Substitutions in a minibinder against a polyketide cyclase / dehydrase and lipid transport protein

The target was a polyketide cyclase / dehydrase and lipid transport protein.

Target sequence: MTPIVSTFEVARPPHEVYAYLTDPTRFPEWQPDVARVRVEAGRPAGVGSRFATTRRIGRIEHTTTQEVTRSDPPHGWAARGVDGPFRPGATVTVEPIDGGGSRVTVALEFEGSGIGRLLPLEVIGRMAARSAPRSYQNLRRLLERDT

Starting binder: MSSPLSPRESRRRRRRAERLLREAVRAYEAGDFRRARRALRGIARAVGRHREAREEFTEAVQIVFGAQPGPESRELGDFFLRELRRAQ

Predicted structure:
Amino acid sequence: MTPIVSTFEVARPPHEVYAYLTDPTRFPEWQPDVARVRVEAGRPAGVGSRFATTRRIGRIEHTTTQEVTRSDPPHGWAARGVDGPFRPGATVTVEPIDGGGSRVTVALEFEGSGIGRLLPLEVIGRMAARSAPRSYQNLRRLLERDT
Amino acid sequence: MSSPLSPRESRRRRRRAERLLREAVRAYEAGDFRRARRALRGIARAVGRHREAREEFTEAVQIVFGAQPGPESRELGDFFLRELRRAQ
Repeated sequence: MTPIVSTFEVARPPHEVYAYLTDPTRFPEWQPDVARVRVEAGRPAGVGSRFATTRRIGRIEHTTTQEVTRSDPPHGWAARGVDGPFRPGATVTVEPIDGGGSRVTVALEFEGSGIGRLLPLEVIGRMAARSAPRSYQNLRRLLERDT
Repeated sequence: MSSPLSPRESRRRRRRAERLLREAVRAYEAGDFRRARRALRGIARAVGRHREAREEFTEAVQIVFGAQPGPESRELGDFFLRELRRAQ
């Protein structure tokens, strides 16, 4: 499927934006559909770290486990799904801009495995593209509120 | 009251459920909600009492329909859950 790419600006320095945006335990604070995140114990920080994200989907909860594949603070981060039929992936880039703020690029990509090969990934991608701006607005509001 | 199915019967039911999931998606994209509901009912009947298949297809149906921000899509997700309970 074609990645869903979003770019937005935050009036905070890159290290601050990166640290908040790429901390999975903070996802419930700015992503409305995330109920909880659990980081897998006994794994290294950064690349190879794993976290399980539980999202509300209709009347059920659905949990996916992702593994960090890139960690280059304060600039680049990526994670990909490693279990189950639905495997979300994300790539994050944070760049400085004039005035001390940041430009953030998020690329979302989804894969299906097993029965997940039947998932209409293009439809899921369009839904994600429609709902993602609300999450990014929340993120921006939270980071810019505490100055 | 579930009875054990042969491996061949189990695979046939699973393949039928997979075809019906594709049909439900196509029907929904075409705005044919009656056809989408019929397909979803068929999935529920095909997976019925088989817990692993039931859980797997519930996940798939809810990812496709339950997560969408429209009333028609949420109703399809809810409809499937109701049909699944009836097929138990």

All structures and effects described here were computed, and none was checked by experiment.

The first variant was E29F + F57A + Q62I. In the starting binder, Glu29 touched target Val123 and formed a salt bridge with target Arg126, while Phe57 and Gln62 rested on target Ile115 and Ile60, respectively. Predicted affinity decreased. The variant could not be placed reliably on the target, so its contacts offered no explanation, and the start was kept.

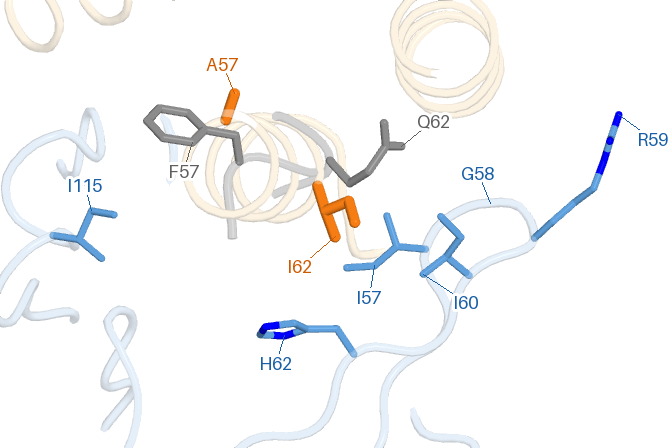
Q62I and F57A near target Ile60 and Ile115, with old side chains in gray, new ones in orange and target residues in blue. Dashes in these pictures mark polar contacts in a single prediction; the text follows the consensus of the predictions, so the two can differ.

Q62I was then tried alone, replacing the helix 3 glutamine that lay against target Ile60. The predicted effect was neutral, and the substitution was not kept. Isoleucine held the same contact, and binder Pro69 reached target Met127. The earlier decrease therefore probably involved E29F, F57A or the combination.

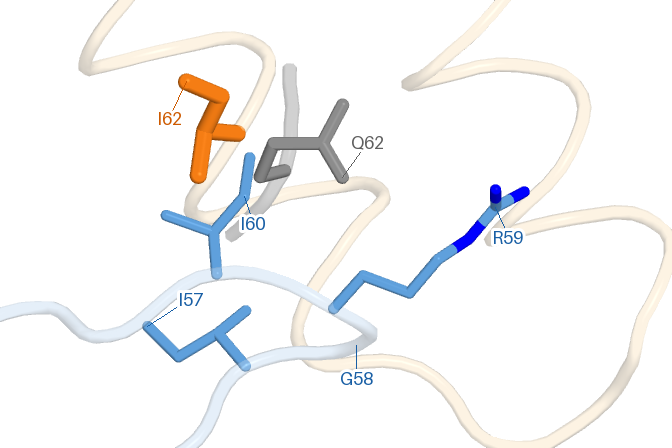
Q62I beside target Ile57, Gly58, Arg59 and Ile60.

E29Y + E59Q + D78A replaced three acidic binder residues. Glu29 and Asp78 had formed salt bridges with target Arg126 and Arg59, and Glu59 had hydrogen bonded to target His62 while touching target Pro85. Predicted affinity stayed about level, leaving the start in place. Tyr29 lay on target Pro120 and Val123, Gln59 kept only target Pro85, and Ala78 had no lasting partner. The backbone hydrogen bond from binder Gly66 to target Gly58 also disappeared. Either these polar links contributed little or the new side chains made up for them.

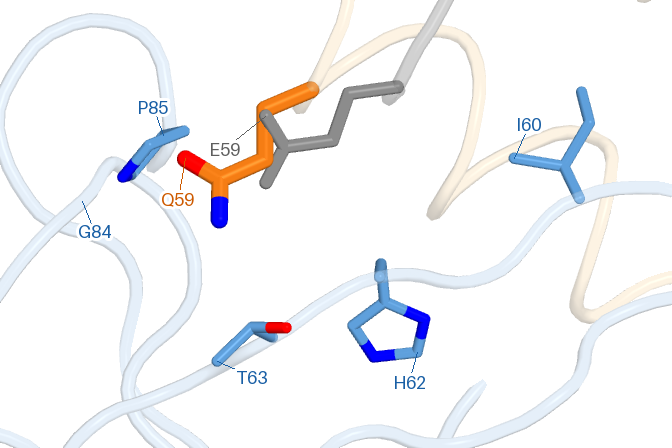
E59Q near target His62 and Pro85.

In R14E + F57V + A60L, the old Phe57 had rested on target Ile115, while Arg14 and Ala60 had only grazed target Ile115 and Leu119, respectively. There was little change in predicted affinity, and nothing was carried forward. Glu14 and Val57 made only marginal contact, but Leu60 reached target Pro85, Ile115 and Leu119. Added bulk at binder position 60 may have offset the bulk removed at 57.

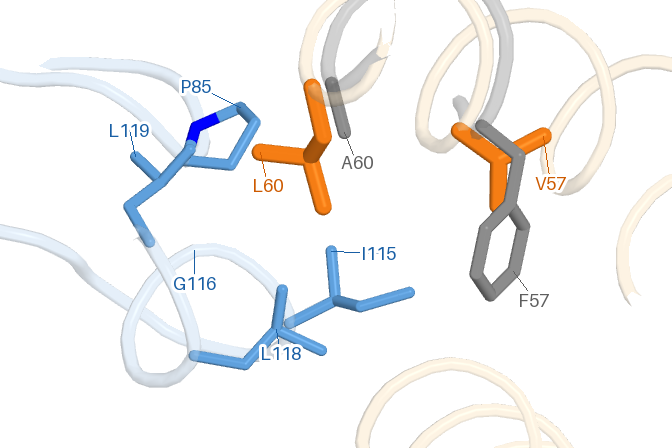
A60L and F57V with target Pro85, Ile115 and Leu119.

I63R changed a helix 3 isoleucine that sat against target Phe86 and Ile124. The predicted effect was negative, so Ile63 stayed. No dependable bound arrangement emerged, but a likely reason is the cost of stripping water from a charged group to place it among nonpolar side chains.

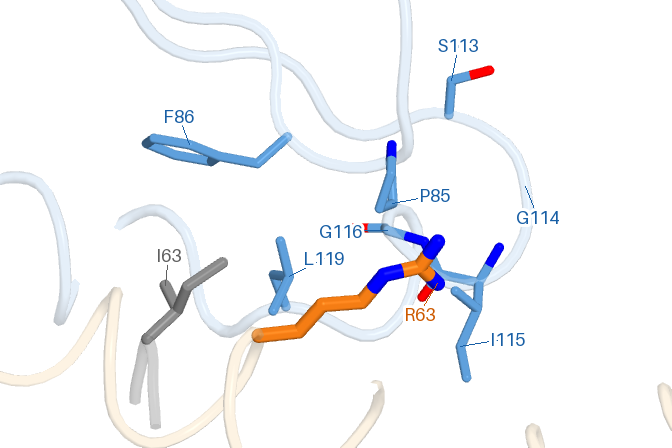
I63R laid onto the earlier design's pose, near target Pro85, Phe86, Ile115 and Leu119.

E59L replaced the binder glutamate that hydrogen bonded to target His62 and touched target Pro85. Predicted affinity increased greatly, and this became the best design so far. Leu59 lay against target His62 without a hydrogen bond, and binder Thr58 and Ala67 gained contacts with target Ile60 and Ile57. Binder Arg22 and Val64 loosened their contacts, and Gly66 lost its backbone hydrogen bond. This largely nonpolar patch probably suited leucine better than a carboxylate, whose hydrogen bond may not have repaid the cost of partial burial.

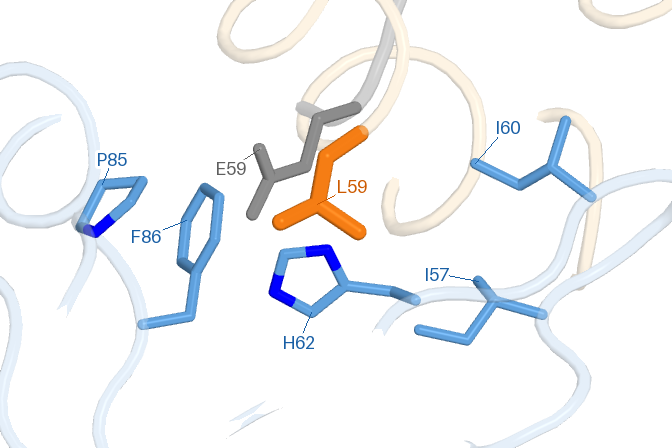
E59L among target Ile57, Ile60, His62, Pro85 and Phe86.

With E59L in place, L59K + A60V + Q62R altered binder residues touching target His62, Ile115 and Ile60, in that order. A large decrease in predicted affinity followed, and the set was dropped. The binder shifted, with Lys59 on target Pro85 and Val60 on target Pro85, Ile115 and Leu119. Arg62 stayed on target Ile60 and hydrogen bonded to the backbone of target Glu61. Returning a charge to binder position 59 is a plausible cause, although this variant did not isolate it.

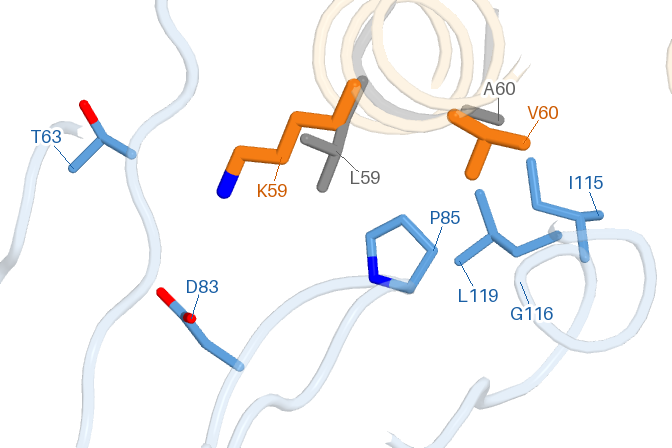
L59K and A60V near target Pro85, Ile115 and Leu119, with the old binder laid onto the new pose.

R22A shortened a helix 1 arginine that only brushed target Leu118. Predicted affinity was essentially unchanged, and the arginine was retained. Ala22 made no consistent contact, suggesting that this position contributed little in the current arrangement.

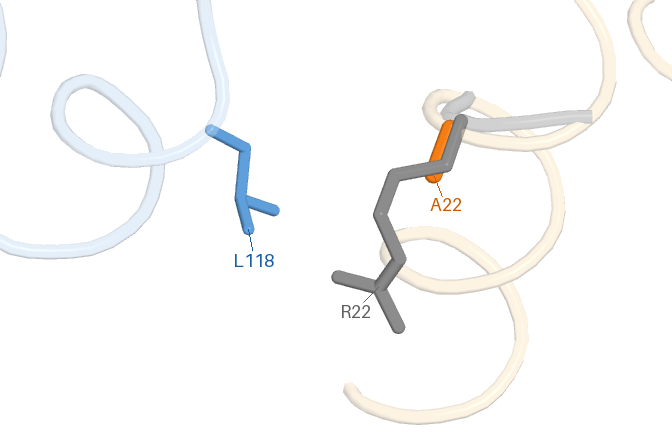
R22A near target Leu118.

I63F put an aromatic ring in place of binder Ile63, which now touched target Phe86, Leu119 and Met127. The predicted effect was strongly negative, and the variant was set aside. Phe63 met target Ile57, Phe86 and Ile124, but the binder moved: helix 1 changed partners, and binder Phe57 and Pro69 left target Ile115 and Arg130. Together with I63R, this suggested that the site was selective for shape as well as nonpolar character.

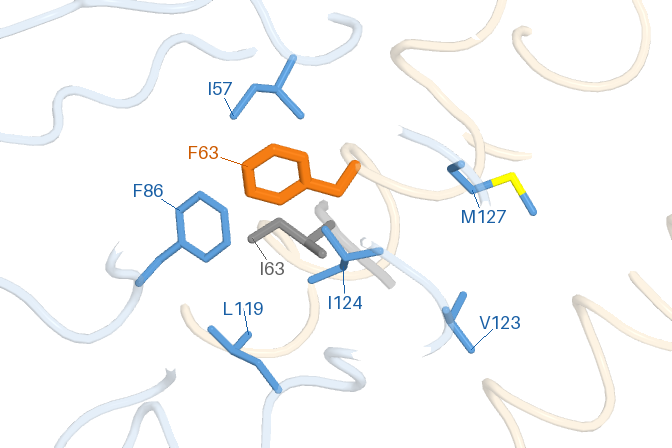
I63F among target Ile57, Phe86, Leu119, Ile124 and Met127.

G66I added a branched side chain where binder Gly66 had made glancing contact with target Gly58. Predicted affinity decreased sharply, so glycine remained. Ile66 pressed against target Gly58, binder Gln62 hydrogen bonded to the backbone of target Arg59, and binder Pro69 lost target Arg130. The contacts did not clearly explain so large a drop, though bulk here may have crowded the target loop.

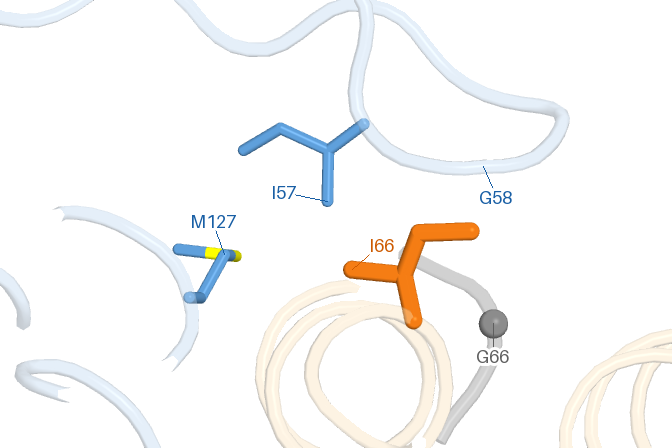
G66I near target Ile57, Gly58 and Met127, with the old binder laid onto the new pose.

R22L revisited the binder arginine at the fringe of target Leu118. The predicted effect was negligible, and the substitution was not adopted. Leucine also just skimmed that residue, presumably burying too little surface to matter.

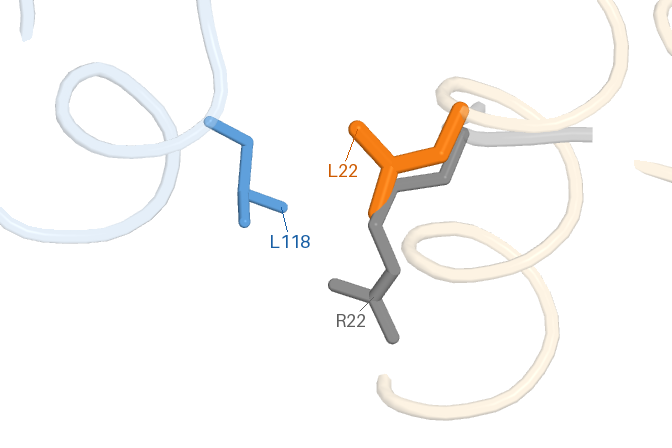
R22L beside target Leu118.

R14A removed a helix 1 arginine that had no stable target contact in the best design so far. Predicted affinity increased, and R14A was carried forward with E59L. Ala14 settled against target Ile115 and Leu118 as the binder shifted. Binder Arg11 and Arg15 gained target Leu118, and binder Glu18 moved from there to target Pro120, while binder Phe57 and Pro69 left target Ile115 and Arg130. A small, uncharged side chain probably let the helix approach this nonpolar surface more closely.

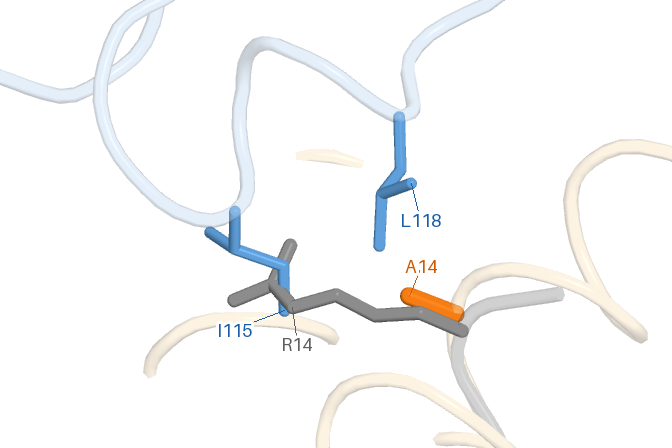
R14A with target Ile115 and Leu118, the old binder laid onto the new pose.

V64A trimmed a binder valine that, in the new arrangement, touched target Ile124 and Met127. Predicted affinity held about steady, and valine was kept. Ala64 only grazed target Met127, while binder Val25 gained target Val123 and binder Arg15 lost target Leu118. The valine's packing seemed dispensable, or was balanced by adjustments elsewhere.

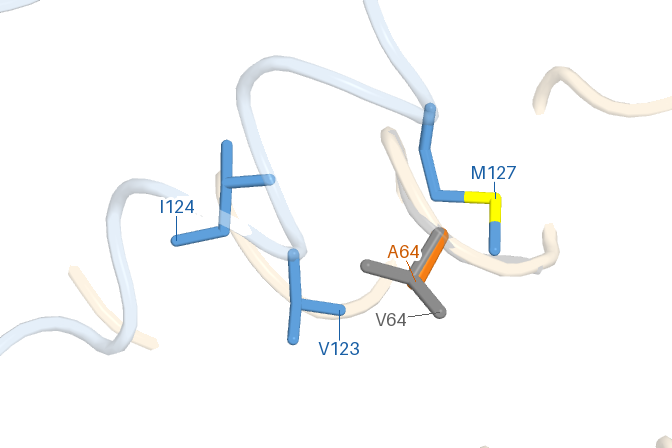
V64A near target Val123, Ile124 and Met127.

L59D placed a short acidic side chain where binder Leu59 lay against target His62 and Phe86. The predicted effect was large and negative, so leucine stayed. Asp59 touched and hydrogen bonded to target His62 but did not reach target Phe86, and binder Ile63 lost target Met127. As with the original glutamate, a hydrogen bond from a carboxylate appeared to be a poor trade for nonpolar packing.

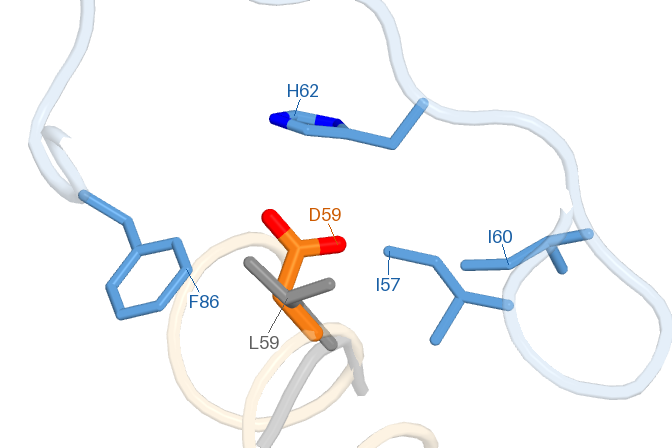
L59D with target Ile57, Ile60, His62 and Phe86.

F57L exchanged the binder phenylalanine, by now resting on target Leu119, for a smaller nonpolar residue. Predicted affinity decreased, and the change was discarded. Leu57 found no steady partner, and binder Ala14 and Glu52 both lost target Ile115. The ring's reach probably helped seat this region. The earlier neutral variant containing F57V had a different pose and also carried A60L, which may have compensated.

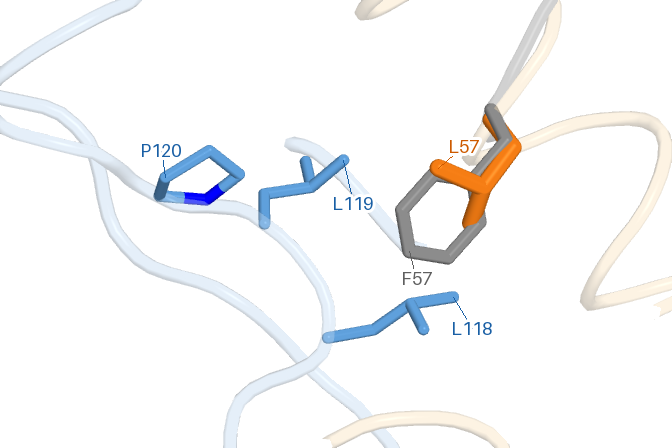
F57L near target Leu118, Leu119 and Pro120.

L21F + R22W + F57R changed binder Leu21 and Arg22, both on target Pro120, along with Phe57 on target Leu119. The result was a steep decrease in predicted affinity, and the best design so far stood. The variant had no trustworthy docked position. Losing Phe57 and crowding target Pro120 with large rings were both possible causes, but they could not be separated.

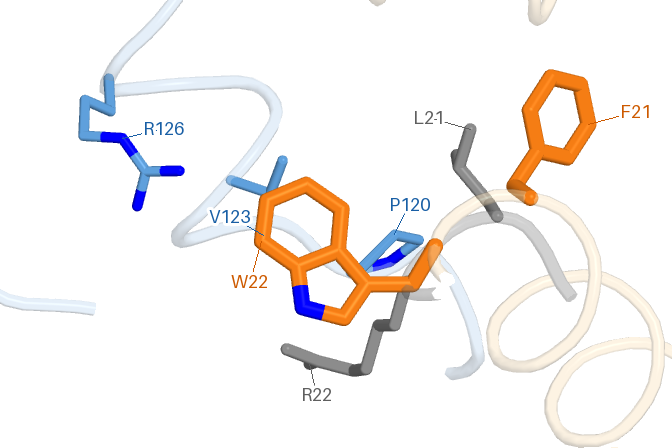
R22W and L21F laid onto the earlier design's pose, near target Pro120, Val123 and Arg126.

E18S + R22L + G70E replaced binder Glu18 and Arg22, which both touched target Pro120, and Gly70, a loop residue with no regular partner. The predicted effect was positive, and all three were kept. Ser18 hydrogen bonded to the backbone of target Leu118, Leu22 covered target Pro120 and Val123, and Glu70 formed a salt bridge with target Arg130. Binder Leu21 and Val25 also gained target Ile124 and Val123. Each new side chain suited its surroundings, but none could be credited individually. R22L had been neutral alone, though that was before the shift that accompanied R14A.

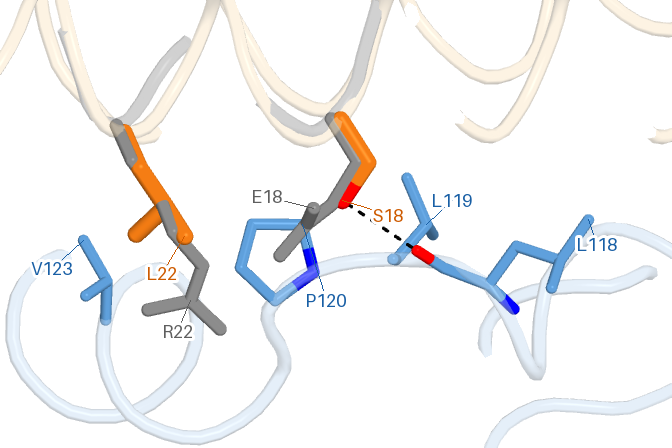
R22L and E18S with target Leu118, Leu119, Pro120 and Val123.

The best design overall carried R14A + E18S + R22L + E59L + G70E. Its predicted affinity was far above that of the start, and its interface was modelled with confidence.

Final binder: MSSPLSPRESRRRARRASRLLLEAVRAYEAGDFRRARRALRGIARAVGRHREAREEFTLAVQIVFGAQPEPESRELGDFFLRELRRAQ

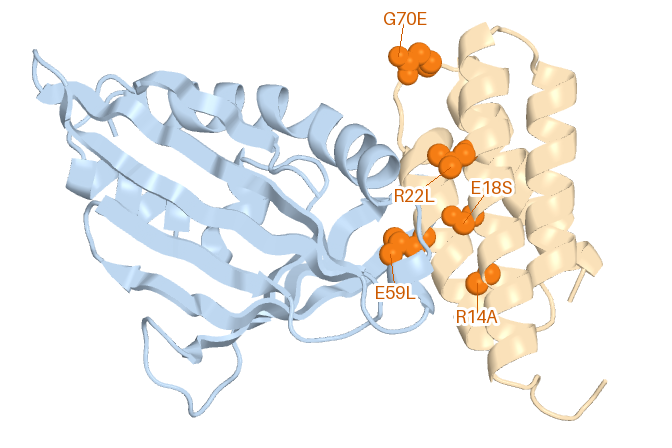
The whole final complex, with the target in pale blue, the binder in pale orange and side chains that differ from the start as orange spheres.

For this target, the predictions favored a nonpolar core on binder helix 3. The clearest preferences were leucine at position 59 against target His62 and Phe86, isoleucine at 63 among target Ile57, Phe86, Ile124, Met127 and Ala128, and phenylalanine at 57 on target Leu119. Small residues were favored where the chains came close, with alanine at binder position 14 beside target Leu118 and glycine at 66 near the target loop around Gly58.

Around that core, serine at binder position 18, leucine at 22 and glutamate at 70 were favored as a set, supplying a backbone hydrogen bond, nonpolar cover and a partner for target Arg130. Binder positions 62 and 64 each tolerated a single substitution, and the salt bridges from binder Glu29 and Asp78 were lost without net predicted cost in one combined variant. The predictions argued against charge at binder position 59 or 63, an aromatic ring at 63, bulk at 66, and shrinking 57 without compensation nearby, even when the change brought a new hydrogen bond or contact.